Single and paired replacements in a nanobody against the FluMu Ner protein

The surface covered by the binder was a largely helical face of the DNA-binding protein Ner from the Mu-like prophage FluMu. It combined exposed asparagines and charged side chains with hydrophobic patches on the helices and adjoining loops. The binder was a 119-residue nanobody, numbered here sequentially along its chain. All structures and binding effects were computed, not measured.

Target sequence: MSVLEKPKKTAEQDWHRADILAELKKNGWSLRSLAKEGQVSYNTLKTVLDKSYPKMERLVANAIGVPPEVIWAGRFAERNKRPTLQHKY

Starting design: DVQLVESGGGLVQAGGSLRLSCAASGFTISSYNMYWGRQAPGKGREWVSGISAKRGQTYYADSVKGRFTISRDNAKNTLYLQMNNLKPEDTALYYCARRELFDIDNLYWGQGTQVTVSS

The predicted pose of the binder on its target:
């Protein structure tokens, strides 16, 4: 019987949407309850699972308790290909 | 006033241990996501570890997993970072930080405590 060894996490791989939802649940959130408390529509918040949306990424990441680049390393890598005008500390 | 005061840094040999403390005042530490970050010379700030407000879930950067442990003592309103098996690349100024769930523009953090790991 072969044992599938999971690939090592790469530095530029986003979490799977199922893992994002599970981690929210561990922290007491559904997308609906988080949208309500964050004063955004459920449909607006849900889009973050499918496409880049920095403000919604920060909301989800804050609800979990990690920086958003931990969850969406791939999205952040794509953003870093674009010039930035400023970096403030 | 919100204040975060880090302590417990110092000079330690590789393989050694340190325990950092972050004393919080002006707020209840268990009501907020709390982070440890660090900044090595010539580098940007790196997130190290976090503990969530609601359920106290703990999270670690890959570079410190298995070596560092975040915890909090709610009675003392204090956040801790136990650092074991320290390596020279752990040398940095270490900060604790508070983040509110919906205040995405503000990060309260202290002055930091220096950790220097000699080989």
């Amino acid at each position: 019987m072969s044992v599938l060894e999971k690939p090592k996490k790469t530095a530029e791989q986003d979490w799977h949407r199922a893992d994002i939802l599970a981690e929210l649940k561990k922290n007491g959130w559904s997308l609906r309850s988080l949208a309500k408390e964050g004063q955004v529509s459920y449909n607006t918040l849900k889009t973050v699972l499918d496409k880049s949306y920095p403000k919604m990424e920060r909301l989800v990441a804050n609800a979990i308790g990690v920086p958003p680049e931990v969850i969406w390393a791939g999205r952040f890598a794509e953003r870093n290909k674009r010039p930035t005008l400023q970096h403030k500390y | 006033d919100v204040q975060l005061v880090e302590s417990g840094g110092g000079l330690v040999q590789a393989g050694g241990s340190l325990r950092l403390s972050c004393a919080a005042s002006g707020f209840t530490i268990s009501s907020y996501n709390m982070y440890w970050g660090r900044q090595a010379p010539g580098k940007g700030r790196e997130w190290v570890s976090g503990i969530s407000a609601k359920r106290g879930q703990t999270y670690y950067a890959d570079s410190v997993k298995g070596r560092f442990t975040i915890s909090r003592d709610n009675a003392k309103n204090t956040l801790y970072l136990q650092m074991n098996n320290l390596k020279p690349e752990d040398t940095a100024l270490y900060y604790c930080a508070r983040r509110e769930l919906f205040d995405i523009d503000n990060l309260y953090w202290g002055q930091g405590t220096q950790v220097t790991v000699s080989s």

Initially, binder N33 hydrogen-bonded to the backbone of target N62, binder S52 to target N27, and binder Y59 to target E23 and N27. Binder Y35 and W47 covered the target's G65 to P67 loop, while L101, F102 and I104 in CDR3 lay mainly against target helices. Each candidate was made from the best design so far, the incumbent, and all replacements were in the binder.

1. Replacing F with P at position 102 gave a poorer predicted binder. The phenylalanine had rested against target L34, E37, G38 and L59, whereas proline only grazed target R58. Loss of the broad aromatic surface probably mattered, and proline may also have constrained CDR3.

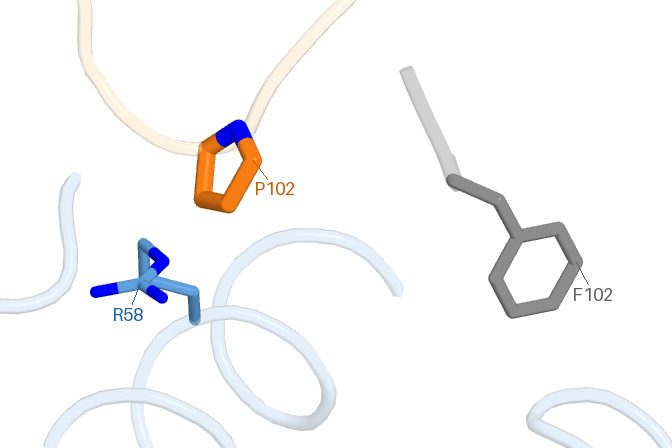
F to P at position 102 is shown near target R58, with the old side chain gray, the new one orange and the target blue. In every panel, a dashed line is a polar contact in that particular model; the text counts only contacts that most of the models share.

2. Combining K to N at position 54 with I to E at position 104 left the modelled interaction about the same, and neither was kept. Position 54, in CDR2, lost marginal contact with target N27, G28 and W29. The glutamate formed a salt bridge with target R58 but gave up target K55, and binder R99 left target N62. Gains and losses may have cancelled.

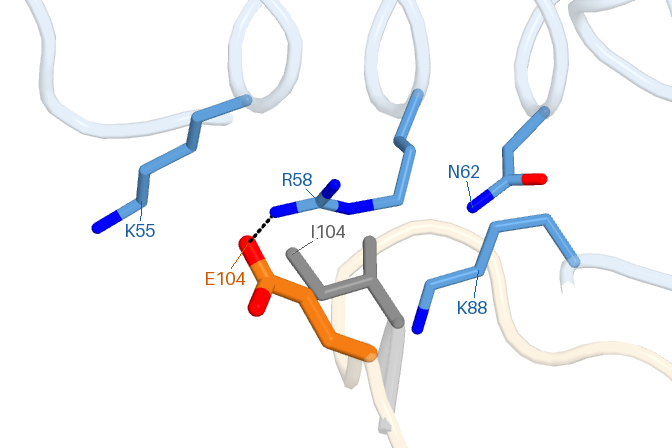
I to E at position 104 is shown with target K55, R58, N62 and K88.

3. Together, N to M at position 33 and L to E at position 101 were predicted to be very harmful. Both original residues had hydrogen-bonded to target N62, and the leucine had also lain against target W29 and A63. The candidate could not be placed reliably on the target, and the two effects could not be separated.

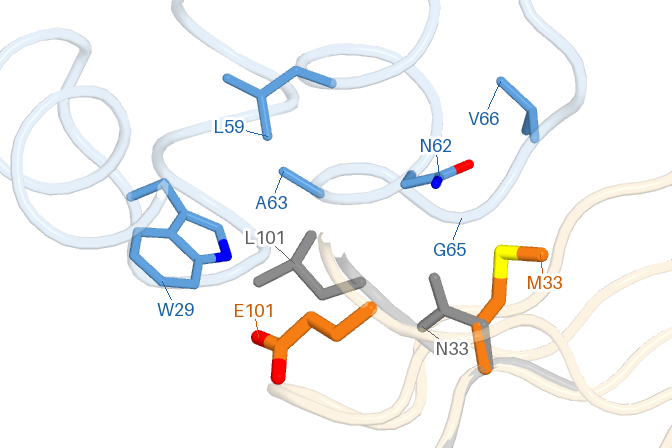
N to M at position 33 and L to E at position 101 are overlaid on the earlier pose, near target W29, N62 and A63.

4. For N to D at position 33 alone, the predicted effect was strongly negative, and no dependable binding geometry emerged. Aspartate resembles asparagine in size but is charged and lacks its hydrogen-bond donor. This CDR1 position may therefore need a neutral donor for the backbone of target N62.

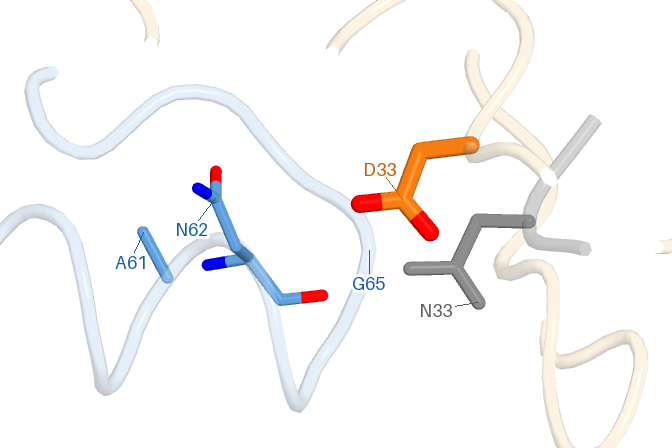
N to D at position 33 is shown with target A61, N62 and G65.

5. The modelled interaction became much weaker with S to R at position 52. This CDR2 serine had hydrogen-bonded to target N27, and the candidate's placement was uncertain. A long, charged side chain probably could not fit where a small hydroxyl had sat.

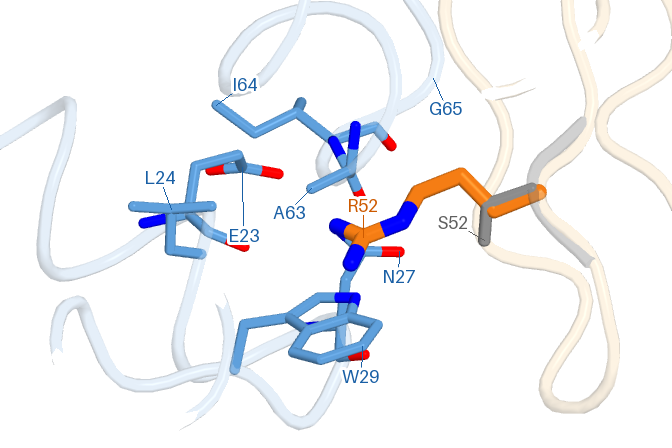
S to R at position 52 is overlaid on the earlier pose, among target E23, N27, W29 and I64.

6. Changing S to D at position 52 produced a far poorer predicted binder, again without a trustworthy arrangement of the chains. Since a short acid fared badly as well as a long base, the site beside target N27 appeared to favor a small, neutral side chain.

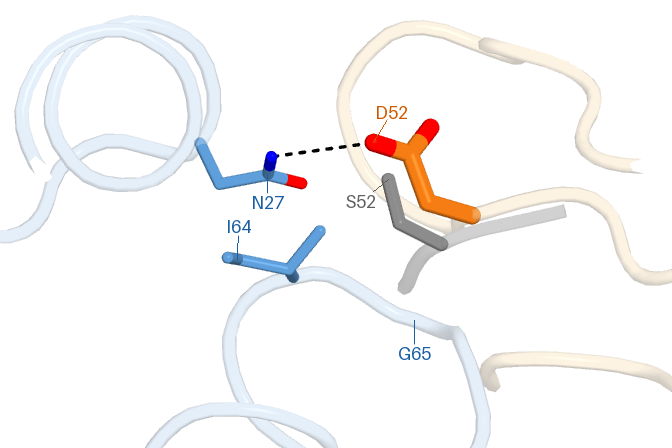
S to D at position 52 is shown with target N27, I64 and G65.

7. The replacement of Y with F at position 59, in CDR2, was predicted to be harmful. Removing the hydroxyl eliminated the hydrogen bonds to target E23 and N27, and the ring kept its packing against target V66 but not E23 or I64. The binder shifted, and its S52 also lost the bond to target N27. New contacts from binder Y35 to target P67 and binder I104 to target R58 apparently did not compensate.

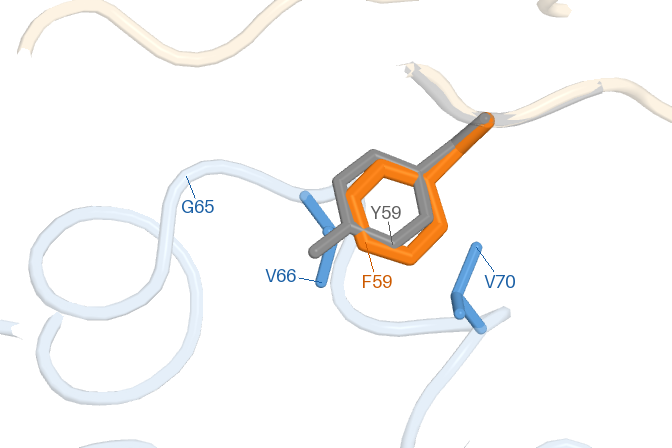
Y to F at position 59 is shown with target G65, V66 and V70, with the old binder overlaid on the new pose.

8. Exchanging E for T at position 100 was predicted to be harmless but brought no clear gain, so it was not retained. Both residues only brushed target N62. Nearby in CDR3, binder L101 gained target L34, E37 and L59, while binder F102 lost target L59.

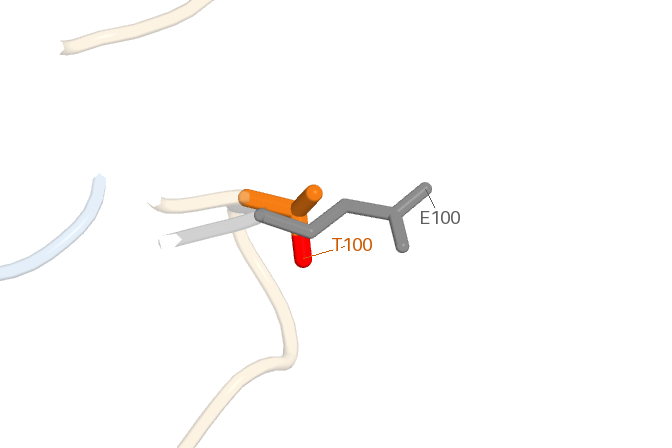
E to T at position 100 is shown, with no target residue close enough to draw.

9. With Y to R at position 59, the predicted effect was strongly negative, and the complex could not be modelled with confidence. Arginine can donate hydrogen bonds, but it probably could not reproduce tyrosine's combination of a ring against target I64 and V66 and a hydroxyl held at target E23 and N27.

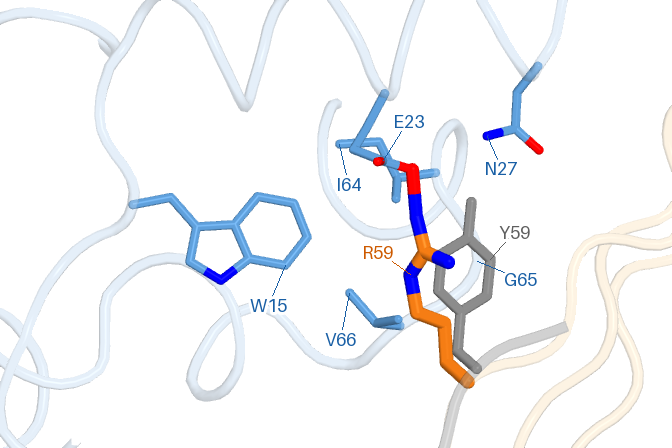
Y to R at position 59 is shown with target E23, N27, I64 and V66.

10. Pairing Y to K at position 35 with R to H at position 55 weakened the modelled interaction, leaving the starting design as the incumbent. The histidine preserved contact with target K26 and N27, whereas the lysine made no lasting contact in place of tyrosine's with target G65 and V66. The lost CDR1 ring was the likelier cause, although it was not tested alone.

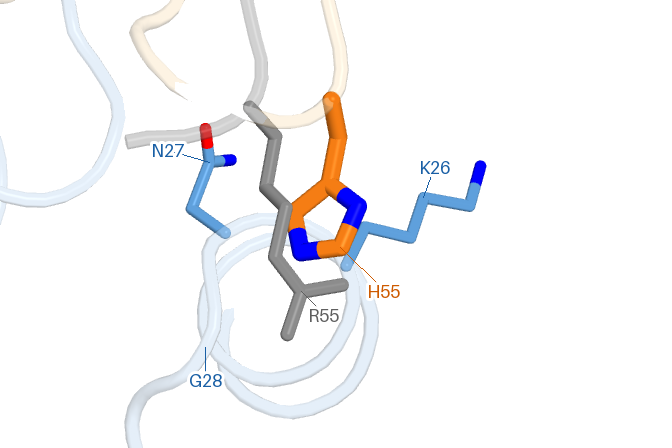
R to H at position 55 is shown with target K26, N27 and G28.

11. The candidate carrying I to L at position 104 and L to I at position 107 was a better predicted binder and became the incumbent. Binder L104 kept target K55 and R58 and added L59, while position 107, previously without stable contact, reached target K88 and Y89. Binder Y35 also gained target P67, and binder R99 traded packing for a hydrogen bond at target N62. Altered branching may have improved the fit, but neither replacement could be credited individually.

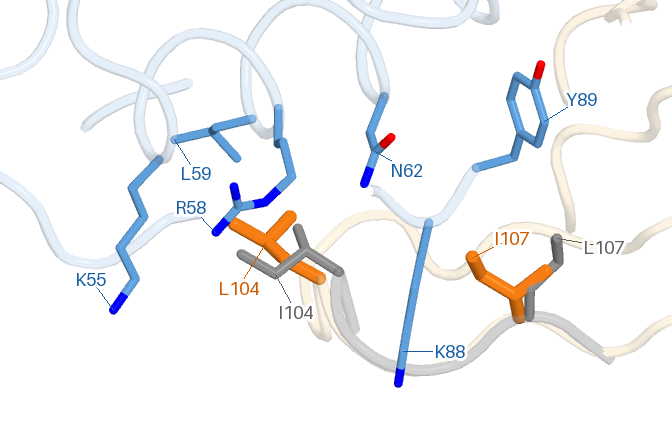
I to L at position 104 and L to I at position 107 are shown with target K55, R58, L59, K88 and Y89.

12. Replacing G with A at position 50 had a negative predicted effect. The CDR2 glycine had scarcely touched target G65, whereas alanine met target P67. Several contacts formed, including a salt bridge from binder R55 to target E23, but binder S52 lost its bond to target N27, and binder Y35 and W47 lost target G65 and V66, respectively. Even a methyl group seemed enough to displace useful neighbors.

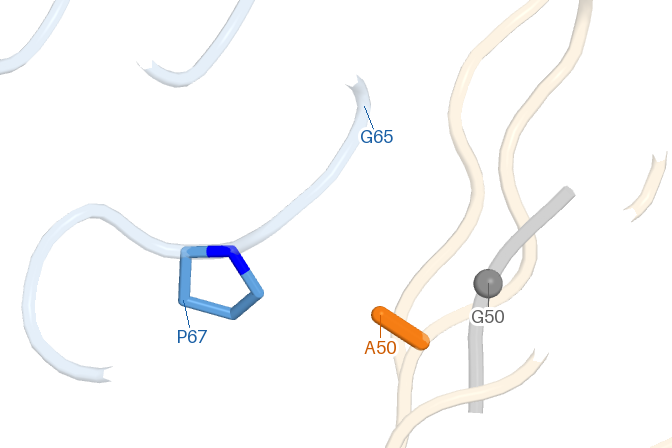
G to A at position 50 is shown with target G65 and P67.

13. A change of L to P at position 104 was predicted to be harmful and was not kept. Proline retained target R58 but not K55 or L59, and binder Y35 lost its contacts with target V66 and P67. Shorter reach and a more restricted backbone were both plausible causes.

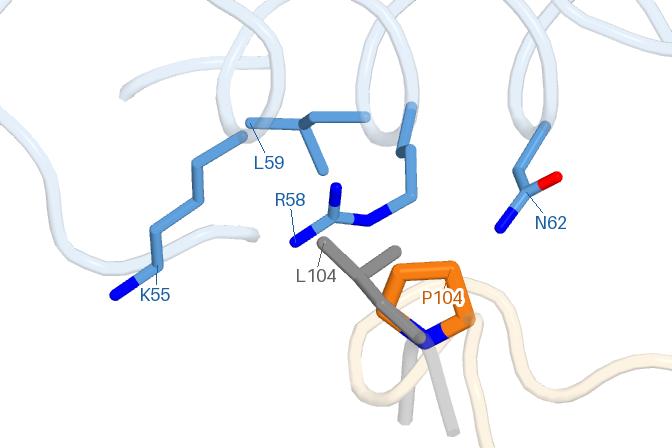
L to P at position 104 is shown with target K55, R58, L59 and N62.

14. The modelled interaction grew stronger with D to E at position 105, which was carried forward. Aspartate had only skimmed target K88, whereas glutamate formed a salt bridge with target R58. The extra methylene probably brought the charge within reach. Unlike candidate 2, this design paired with that arginine while keeping a hydrophobic residue at position 104.

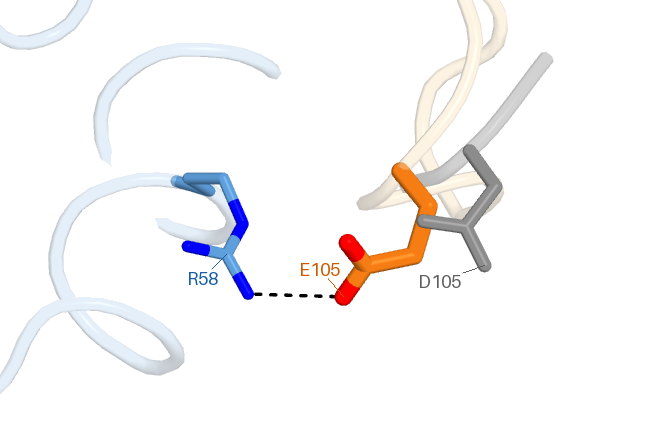
D to E at position 105 is shown with target R58.

15. Changing L to I at position 101 was predicted to be helpful and gave the next incumbent. Isoleucine kept the backbone hydrogen bond to target N62 and the packing on N62 and A63, but lost target W29. Binder F102 picked up contact with target L34, and binder R99 lost its bond to target N62. These mixed changes did not clearly explain the gain.

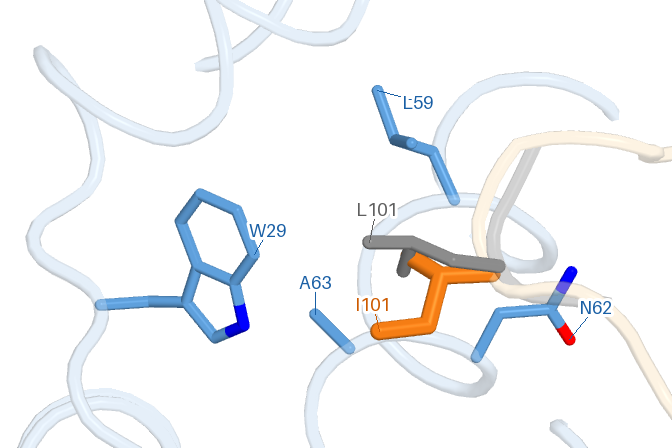
L to I at position 101 is shown with target W29, L59, N62 and A63.

16. The replacement of E with A at position 100 yielded a better predicted binder and was retained. Alanine, like glutamate, hardly touched target N62, and binder I101 lost target A63, so the contacts did not account for the result. Charge removal alone was a doubtful explanation, because threonine had made no clear difference in the starting design.

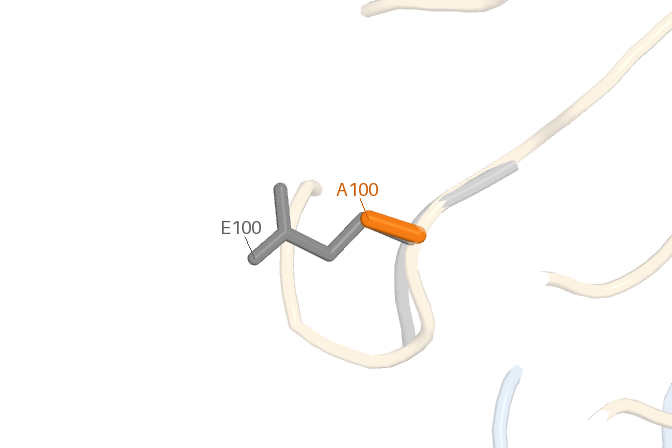
E to A at position 100 is shown, with no target residue near enough to include.

17. With S to W at position 52, the modelled interaction became far weaker, and the incumbent stood. No reliable placement was found. The large indole presumably could not occupy serine's space beside target N27, consistent with the other replacements at this position.

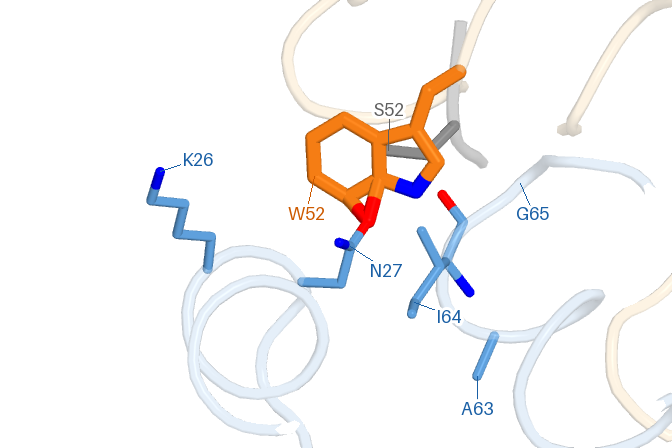
S to W at position 52 is shown with target K26, N27, A63, I64 and G65.

Candidate 16 was the best design overall and a far better predicted binder than the start. It carried E to A at position 100, L to I at position 101, I to L at position 104, D to E at position 105 and L to I at position 107, all in CDR3.

Final design: DVQLVESGGGLVQAGGSLRLSCAASGFTISSYNMYWGRQAPGKGREWVSGISAKRGQTYYADSVKGRFTISRDNAKNTLYLQMNNLKPEDTALYYCARRAIFDLENIYWGQGTQVTVSS

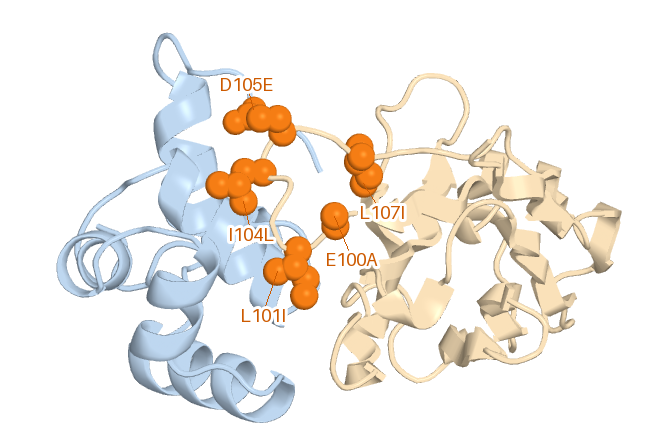
The final complex is shown with the target pale blue, the binder pale orange and the side chains that differ from the start as orange spheres.

Against this target, the predictions favored preserving the polar contacts of CDR1 and CDR2: asparagine at binder position 33 for the backbone of target N62, serine at 52 for target N27, and tyrosine at 59 for target E23 and N27. They also favored glycine at 50, with the aromatic binder residues Y35 and W47 over the loop around target V66, although W47 was never varied.

In CDR3, the predictions favored alanine at 100, isoleucine at 101 against target N62, phenylalanine at 102 on the patch around target L34 and L59, and glutamate at 105 for target R58. Leucine at 104, against target K55, R58 and L59, was favored jointly with isoleucine at 107, whose own packing did not persist in the final model. They disfavored charge or bulk at 52, aspartate at 33, loss of the tyrosine at 59, an added methyl at 50, and proline at 102 or 104.